Variants of a minibinder against a Nisaea NUDIX protein

The target was a NUDIX domain-containing protein from Nisaea.

Target sequence: MSEDFEQSYLGQLRKLIGNRLVLMPGARCVIEDEAGRVLLQLRGDMHVWGLPAGFCEAGESVATTLVREVAEETGLTVLDPVPWGHASDPDSNTLTYPNGDMIQGFGLDFVARKWEGELHADGEETLALDWFGLDDLPEMLPSHRLTLDYFRRYRETGAFQLF

Starting binder sequence: RNYDYEELVNAKEPYDLVLLLRENRSKMTAEERLEVITEFMKRKGLPGDYDIFQDFYEFFIASDN

Backbone model:
Amino acid sequence: MSEDFEQSYLGQLRKLIGNRLVLMPGARCVIEDEAGRVLLQLRGDMHVWGLPAGFCEAGESVATTLVREVAEETGLTVLDPVPWGHASDPDSNTLTYPNGDMIQGFGLDFVARKWEGELHADGEETLALDWFGLDDLPEMLPSHRLTLDYFRRYRETGAFQLF
Amino acid sequence: RNYDYEELVNAKEPYDLVLLLRENRSKMTAEERLEVITEFMKRKGLPGDYDIFQDFYEFFIASDN
Repeated sequence: MSEDFEQSYLGQLRKLIGNRLVLMPGARCVIEDEAGRVLLQLRGDMHVWGLPAGFCEAGESVATTLVREVAEETGLTVLDPVPWGHASDPDSNTLTYPNGDMIQGFGLDFVARKWEGELHADGEETLALDWFGLDDLPEMLPSHRLTLDYFRRYRETGAFQLF
Repeated sequence: RNYDYEELVNAKEPYDLVLLLRENRSKMTAEERLEVITEFMKRKGLPGDYDIFQDFYEFFIASDN
């Protein structure tokens, strides 16, 4: 495990509770430009595309988590993010990891259409950043592709999405 | 086995395993892919790397059709 993980809330909690199930809040962002394209990141481990996302740290609101994770992963500071959906179905959001750790995730999905800063891929976790139309998406993590399917429903209906 | 287990679990980097799993996908069950991924991560000292395992799981285990 990295030193950053060991200092994180989850890393510290694992030292106390071992492998027991953690209910873990997080945030994920659709960053959408004026043409309706969305920003994706090419993930360094698998060379597949995905949305910026991460778990909350102690003391953060989910909006704070969102802004921090997007900045770390893309270089952008998103402005006025709006929640549009929530991913928490335990059948699709619970994992047991190879070391026995268990996490059940509770993800709040946001959309942001304004931001500051410049795109920056760190060359390790994020190999590239690029804009894609929803009808021309690259190969993505299946759960993030599903997220964009629900985002499309949100754009069409205005209804908050639960999935 | 219709695939080379030791070649897969001895992959050098995570992406090397991705390429090998893609080549062998039709020869393996989801359970066999999970076994290989688990052992690979143990051999690389990564069994607690949540992001890497989640990515492997989503692409090679949860998406099996």

All structures and binding effects described here were computed, not measured.

1. The first step made the binder mutation Gly48→Ala, at a loop residue that grazed target Asn99. The predicted effect on binding was strongly negative, so the starting design remained the parent, the best design so far. The variant had no reliable pose; the loop may need a backbone shape that glycine adopts most easily.

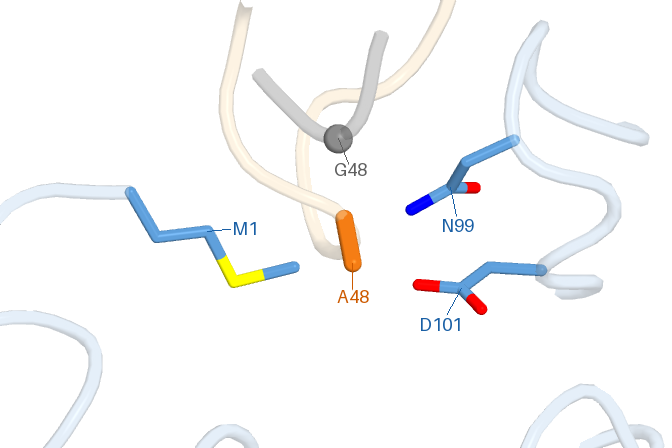
Gly48→Ala laid onto the parent's pose, with the old residue gray, the new one orange, and target Met1, Asn99 and Asp101 blue. Throughout, dashed lines are the polar contacts of just the one model drawn; some don't hold up in repeat predictions, and the text doesn't count them.

2. Ile52→Leu changed a residue in the binder's fourth helix that only brushed target Asp45. Predicted binding improved, and the variant became the parent. Leucine packed against that aspartate, perhaps because it branches farther from the backbone, a shape that also suits helices.

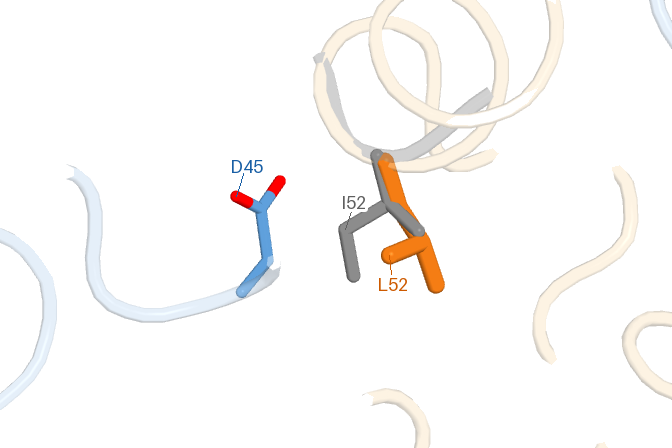
Ile52→Leu beside target Asp45.

3. Asp49→Phe/Leu52→Arg replaced a loop residue resting on target Met1 and the leucine against target Asp45. When the pair entered the parent, modelled binding declined sharply. No dependable complex emerged, and the phenylalanine's share of the loss was unclear.

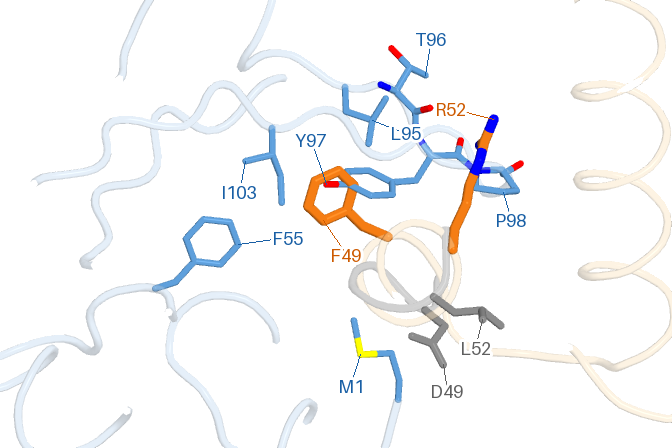
Asp49→Phe/Leu52→Arg laid onto the parent's pose, near target Met1, Leu95 and Tyr97.

4. Tyr15→Arg/Phe53→Leu removed two aromatic rings, the first lying against target Met46 and His47, the second against target Leu95, Tyr97 and Pro98. The variant was predicted to bind far more loosely than the parent. Its placement was uncertain, and losing either broad packing surface could have been responsible.

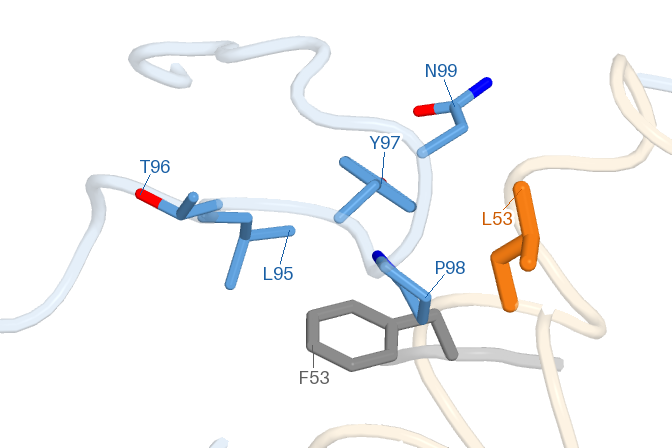
Phe53→Leu with target Leu95, Tyr97 and Pro98.

5. Gly48→Asp/Tyr50→Gly altered the glycine near target Asn99 and a tyrosine early in the fourth helix. That tyrosine packed against target Phe5, Leu10, Tyr97, Asp101 and Ile103 and hydrogen-bonded to target Arg14 and Asp101. The computed effect on binding was strongly negative. No credible pose was found. Stripping out the ring probably hurt, although replacing the loop glycine alone had already been costly.

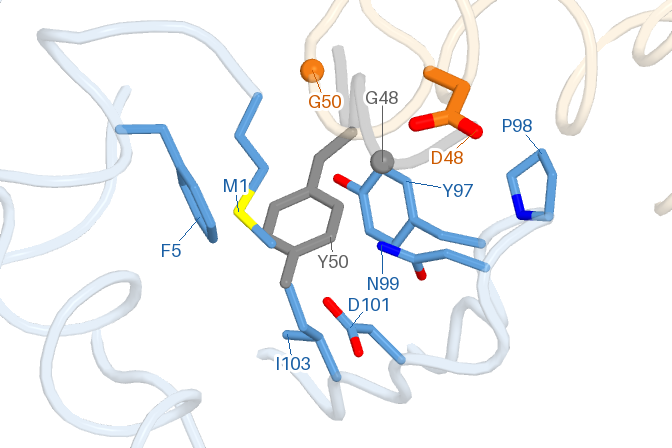
Gly48→Asp/Tyr50→Gly with target Phe5, Tyr97, Asn99, Asp101 and Ile103.

6. Gln54→Met/Phe60→Val changed fourth-helix residues that touched target Leu95 and Met46, respectively. Predicted binding worsened greatly. Methionine kept the contact with target Leu95, and binder Glu58 gained packing against target Ser143, but valine made no lasting contact. Either the lost ring or the lost polar amide might explain the decline.

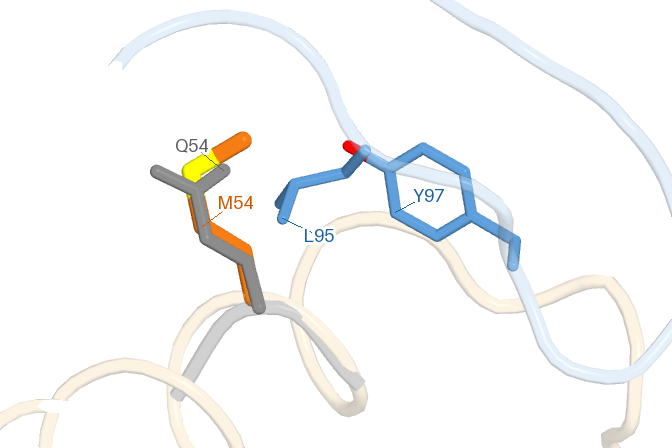
Gln54→Met with target Leu95 and Tyr97.

7. Met41→Tyr replaced a third-helix residue lying against target Pro98. With tyrosine in the parent, modelled binding fell steeply. The binder could not be placed reliably, possibly because a rigid ring did not fit where flexible methionine had.

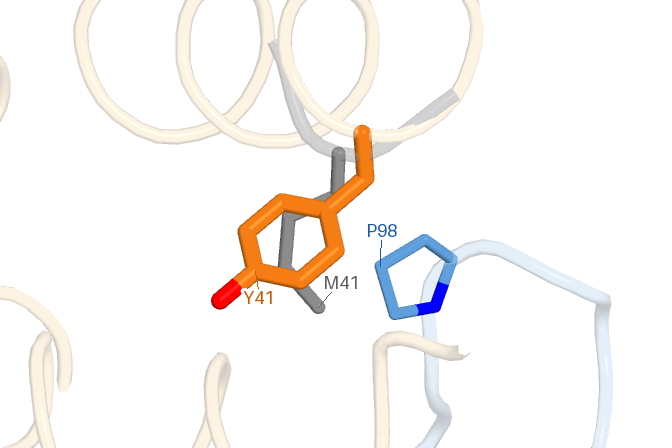
Met41→Tyr laid onto the parent's pose, beside target Pro98.

8. Leu52→Val/Glu58→Val changed the leucine on target Asp45 and a glutamate that hydrogen-bonded to the backbone and side chain of target Ser143. The variant was expected to bind much more weakly than the parent. It gave no trustworthy pose. Valine's side chain cannot form those bonds and is less suited to helices, so either mutation may have contributed.

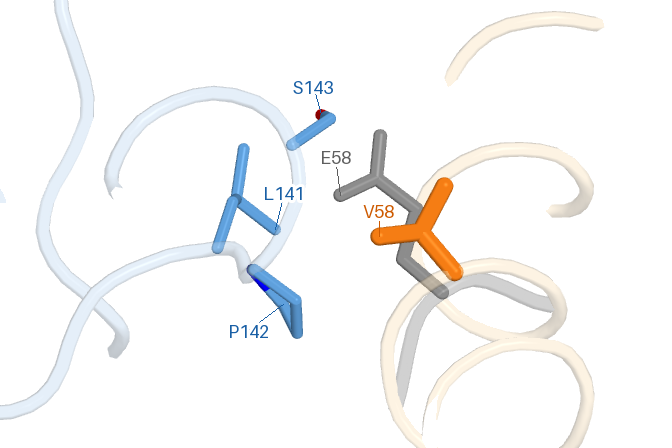
Glu58→Val with target Leu141, Pro142 and Ser143.

9. Leu52→Arg, this time alone, replaced the leucine against target Asp45. The predicted effect on binding was strongly negative. There was no reliable structure to show whether the opposite charges paired. Arginine may have been too long or too polar here, and it could by itself account for step 3.

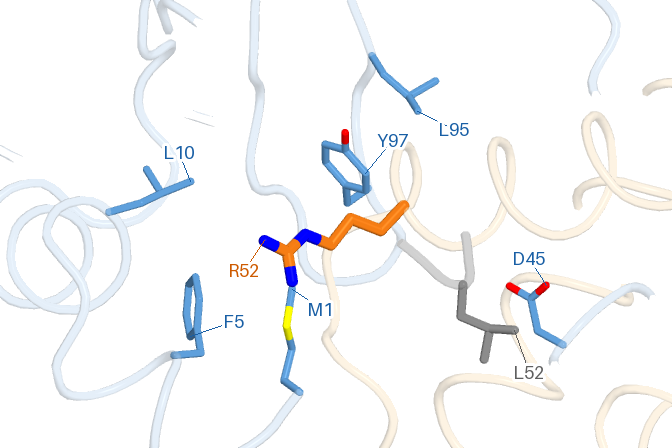
Leu52→Arg laid onto the parent's pose, with target Asp45, Leu95 and Tyr97.

10. Tyr5→Glu/Val18→Phe changed a first-helix residue with no persistent target contact and a second-helix valine touching target Met46. Computed binding worsened markedly. The pose was unresolved. Phenylalanine may have crowded the interface, or glutamate may have unsettled the binder's own fold.

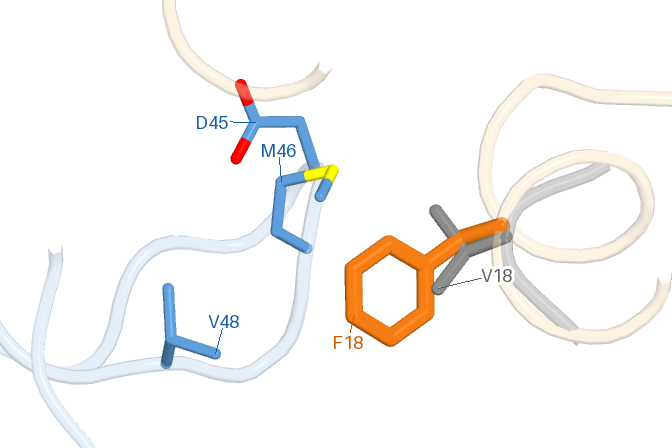
Val18→Phe laid onto the parent's pose, near target Asp45, Met46 and Val48.

11. Phe56→Tyr/Phe59→Met altered two fourth-helix rings, the first on target Met46, the second on target Val48, Glu139 and Pro142. When both were introduced, predicted binding improved, and this variant became the parent. Tyrosine stayed on target Met46, while the new methionine packed against target Met46, Val48 and Leu141. Its flexible chain may have fitted this nonpolar patch better, though neither mutation was tested alone.

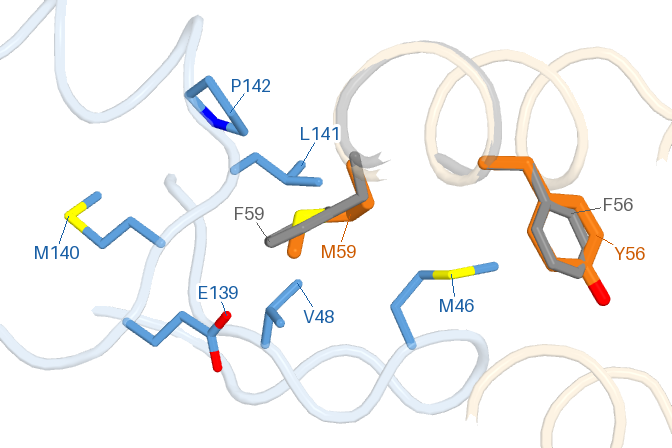
Phe56→Tyr/Phe59→Met with target Met46, Val48, Leu141 and Pro142.

12. Pro47→Ala/Ile61→Val changed a loop proline and an isoleucine that had no stable target contact. The proline lay against target Pro98 and Asn99, with a backbone-to-backbone hydrogen bond to the latter. The variant was predicted to bind more tightly than the parent and replaced it. Alanine kept those contacts, valine stayed off the target, and binder Tyr15 gained a hydrogen bond to target His47. The binder may have settled differently, but the local contacts did not explain the gain.

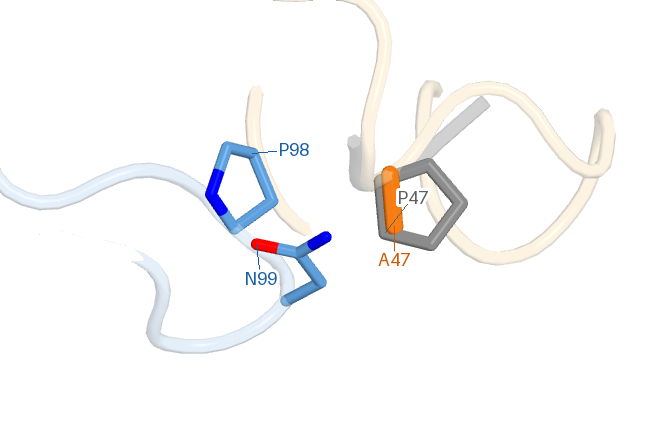
Pro47→Ala with target Pro98 and Asn99.

13. Ala47→Val/Tyr50→Thr changed the alanine on target Pro98 and Asn99 and the tyrosine nestled among target Phe5, Leu10, Tyr97, Asp101 and Ile103. The modelled effect on binding was strongly negative. Threonine reached only target Tyr97 and lacked the tyrosine's hydrogen bonds. Valine still touched target Asn99 but lost the backbone bond, and both it and binder Met41 came away from target Pro98. The loss plausibly reflected damage at both sites.

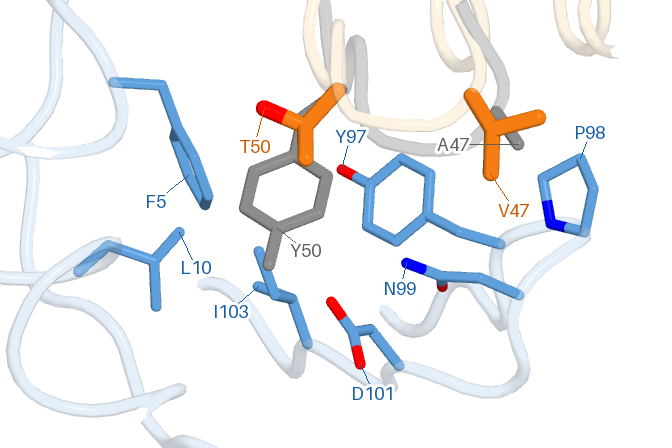
Ala47→Val/Tyr50→Thr with target Phe5, Tyr97, Pro98, Asn99 and Asp101.

14. Met41→Ser/Gln54→Tyr replaced residues resting on target Pro98 and Leu95, respectively. Predicted binding worsened. Both contacts persisted, and the new tyrosine hydrogen-bonded to target Ser143. Binder Asp55 shifted its packing from target Asp45 to target Arg43, binder Leu52 regained a lapsed contact with target Asp45, and binder Tyr15 lost its bond to target His47. The added hydrogen bond apparently did not offset this rearrangement or serine's smaller surface.

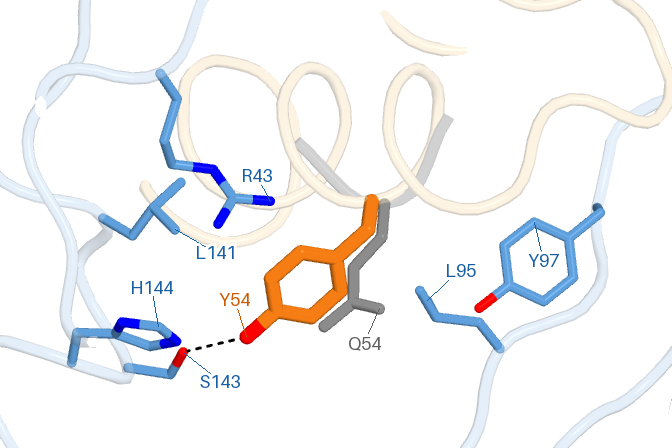
Gln54→Tyr with target Arg43, Leu95 and Ser143.

15. Gln54→Leu changed only the glutamine against target Leu95. When it was introduced into the parent, computed binding declined. Leucine touched the same residue, so the contacts offered no explanation; a slender, polar side chain may suit this position better.

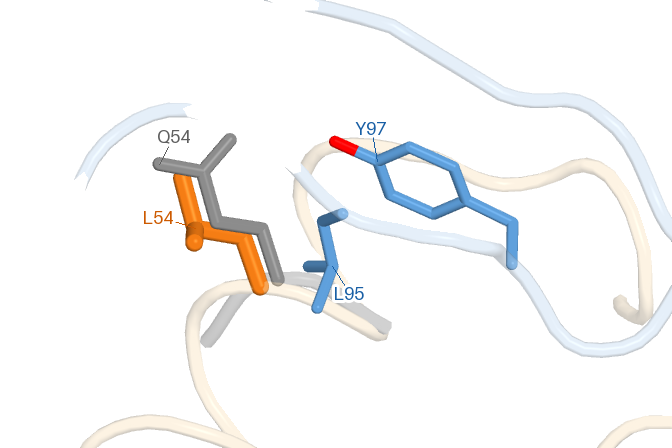
Gln54→Leu with target Leu95 and Tyr97.

16. Val18→Ala/Met59→Lys changed the valine on target Met46 and the methionine on target Met46, Val48 and Leu141. The variant was expected to bind far more loosely than the parent. Both new residues touched target Met46, but lysine traded the other nonpolar contacts for a salt bridge with target Glu139, while binder Arg22 lost its own bridge to that residue. Binder Tyr15 also lost its hydrogen bond, and binder Leu52 again met target Asp45. Lysine seemingly gave up packing just to replace an existing charge pair, although the smaller alanine may also have mattered.

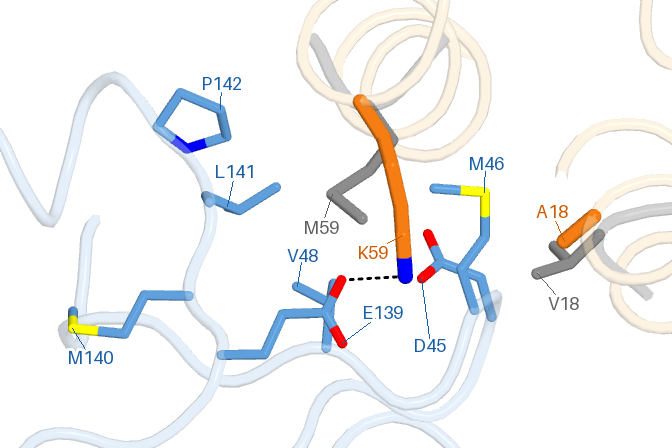
Val18→Ala/Met59→Lys with target Met46, Val48, Glu139 and Leu141.

17. Ala47→Glu/Phe53→Tyr altered the alanine on target Pro98 and Asn99 and the ring on target Tyr97 and Pro98. The predicted effect on binding was negative. Tyrosine kept the ring's contacts and added target Leu95, but glutamate only skimmed the target loop, without the backbone hydrogen bond, and binder Met41 left target Pro98. The loosened loop contact was a plausible cause, though it was not isolated.

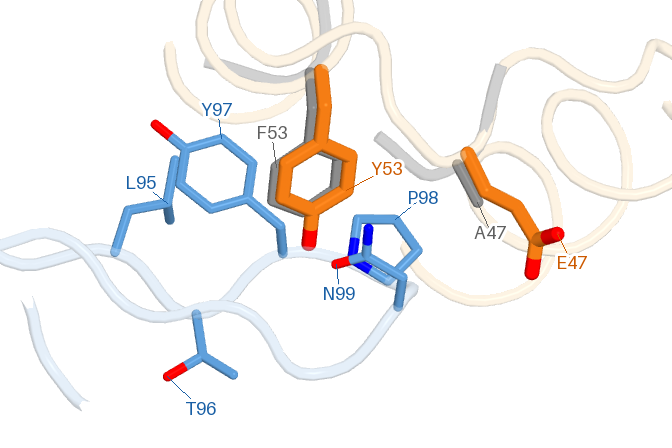
Ala47→Glu/Phe53→Tyr with target Leu95, Tyr97, Pro98 and Asn99.

The best design overall came from step 12 and carried Pro47→Ala/Ile52→Leu/Phe56→Tyr/Phe59→Met/Ile61→Val. It was predicted to bind far better than the start, with a confidently modelled interface.

Final binder sequence: RNYDYEELVNAKEPYDLVLLLRENRSKMTAEERLEVITEFMKRKGLAGDYDLFQDYYEMFVASDN

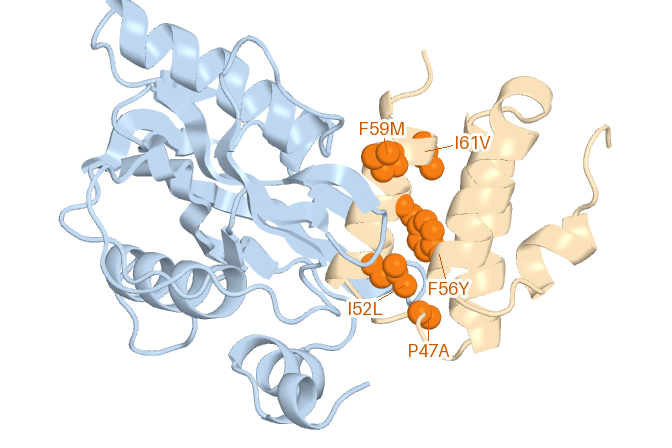
The final complex, with the target pale blue, the binder pale orange and the side chains that differ from the start as orange spheres.

Around target Tyr97 and Pro98, the predictions favored aromatic packing and a closely fitted loop. Binder Tyr50 supplied a ring for the nonpolar surface and hydrogen bonds to target Arg14 and Asp101. Binder Thr38, Met41 and Phe53 covered target Pro98, while binder Gln54 and Tyr57 lay on target Leu95. In the binder's loop, the favored residues were Gly48 and a small Ala47 whose backbone bonded to target Asn99.

Around target Met46, they favored aromatic and nonpolar cover from binder Tyr15, Val18, Tyr56 and a flexible Met59, with leucine at binder position 52. Charged side chains completed the interface: binder Arg22 paired with target Glu139, binder Asp55 with target Arg43, and binder Glu58 with target Ser143.

Single mutations argued against alanine at binder position 48, tyrosine at 41, arginine at 52 and leucine at 54. Less certainly, paired mutations suggested that predicted binding suffers from shrinking binder Tyr50, placing valine or glutamate at position 47, or putting lysine into the nonpolar contact at position 59.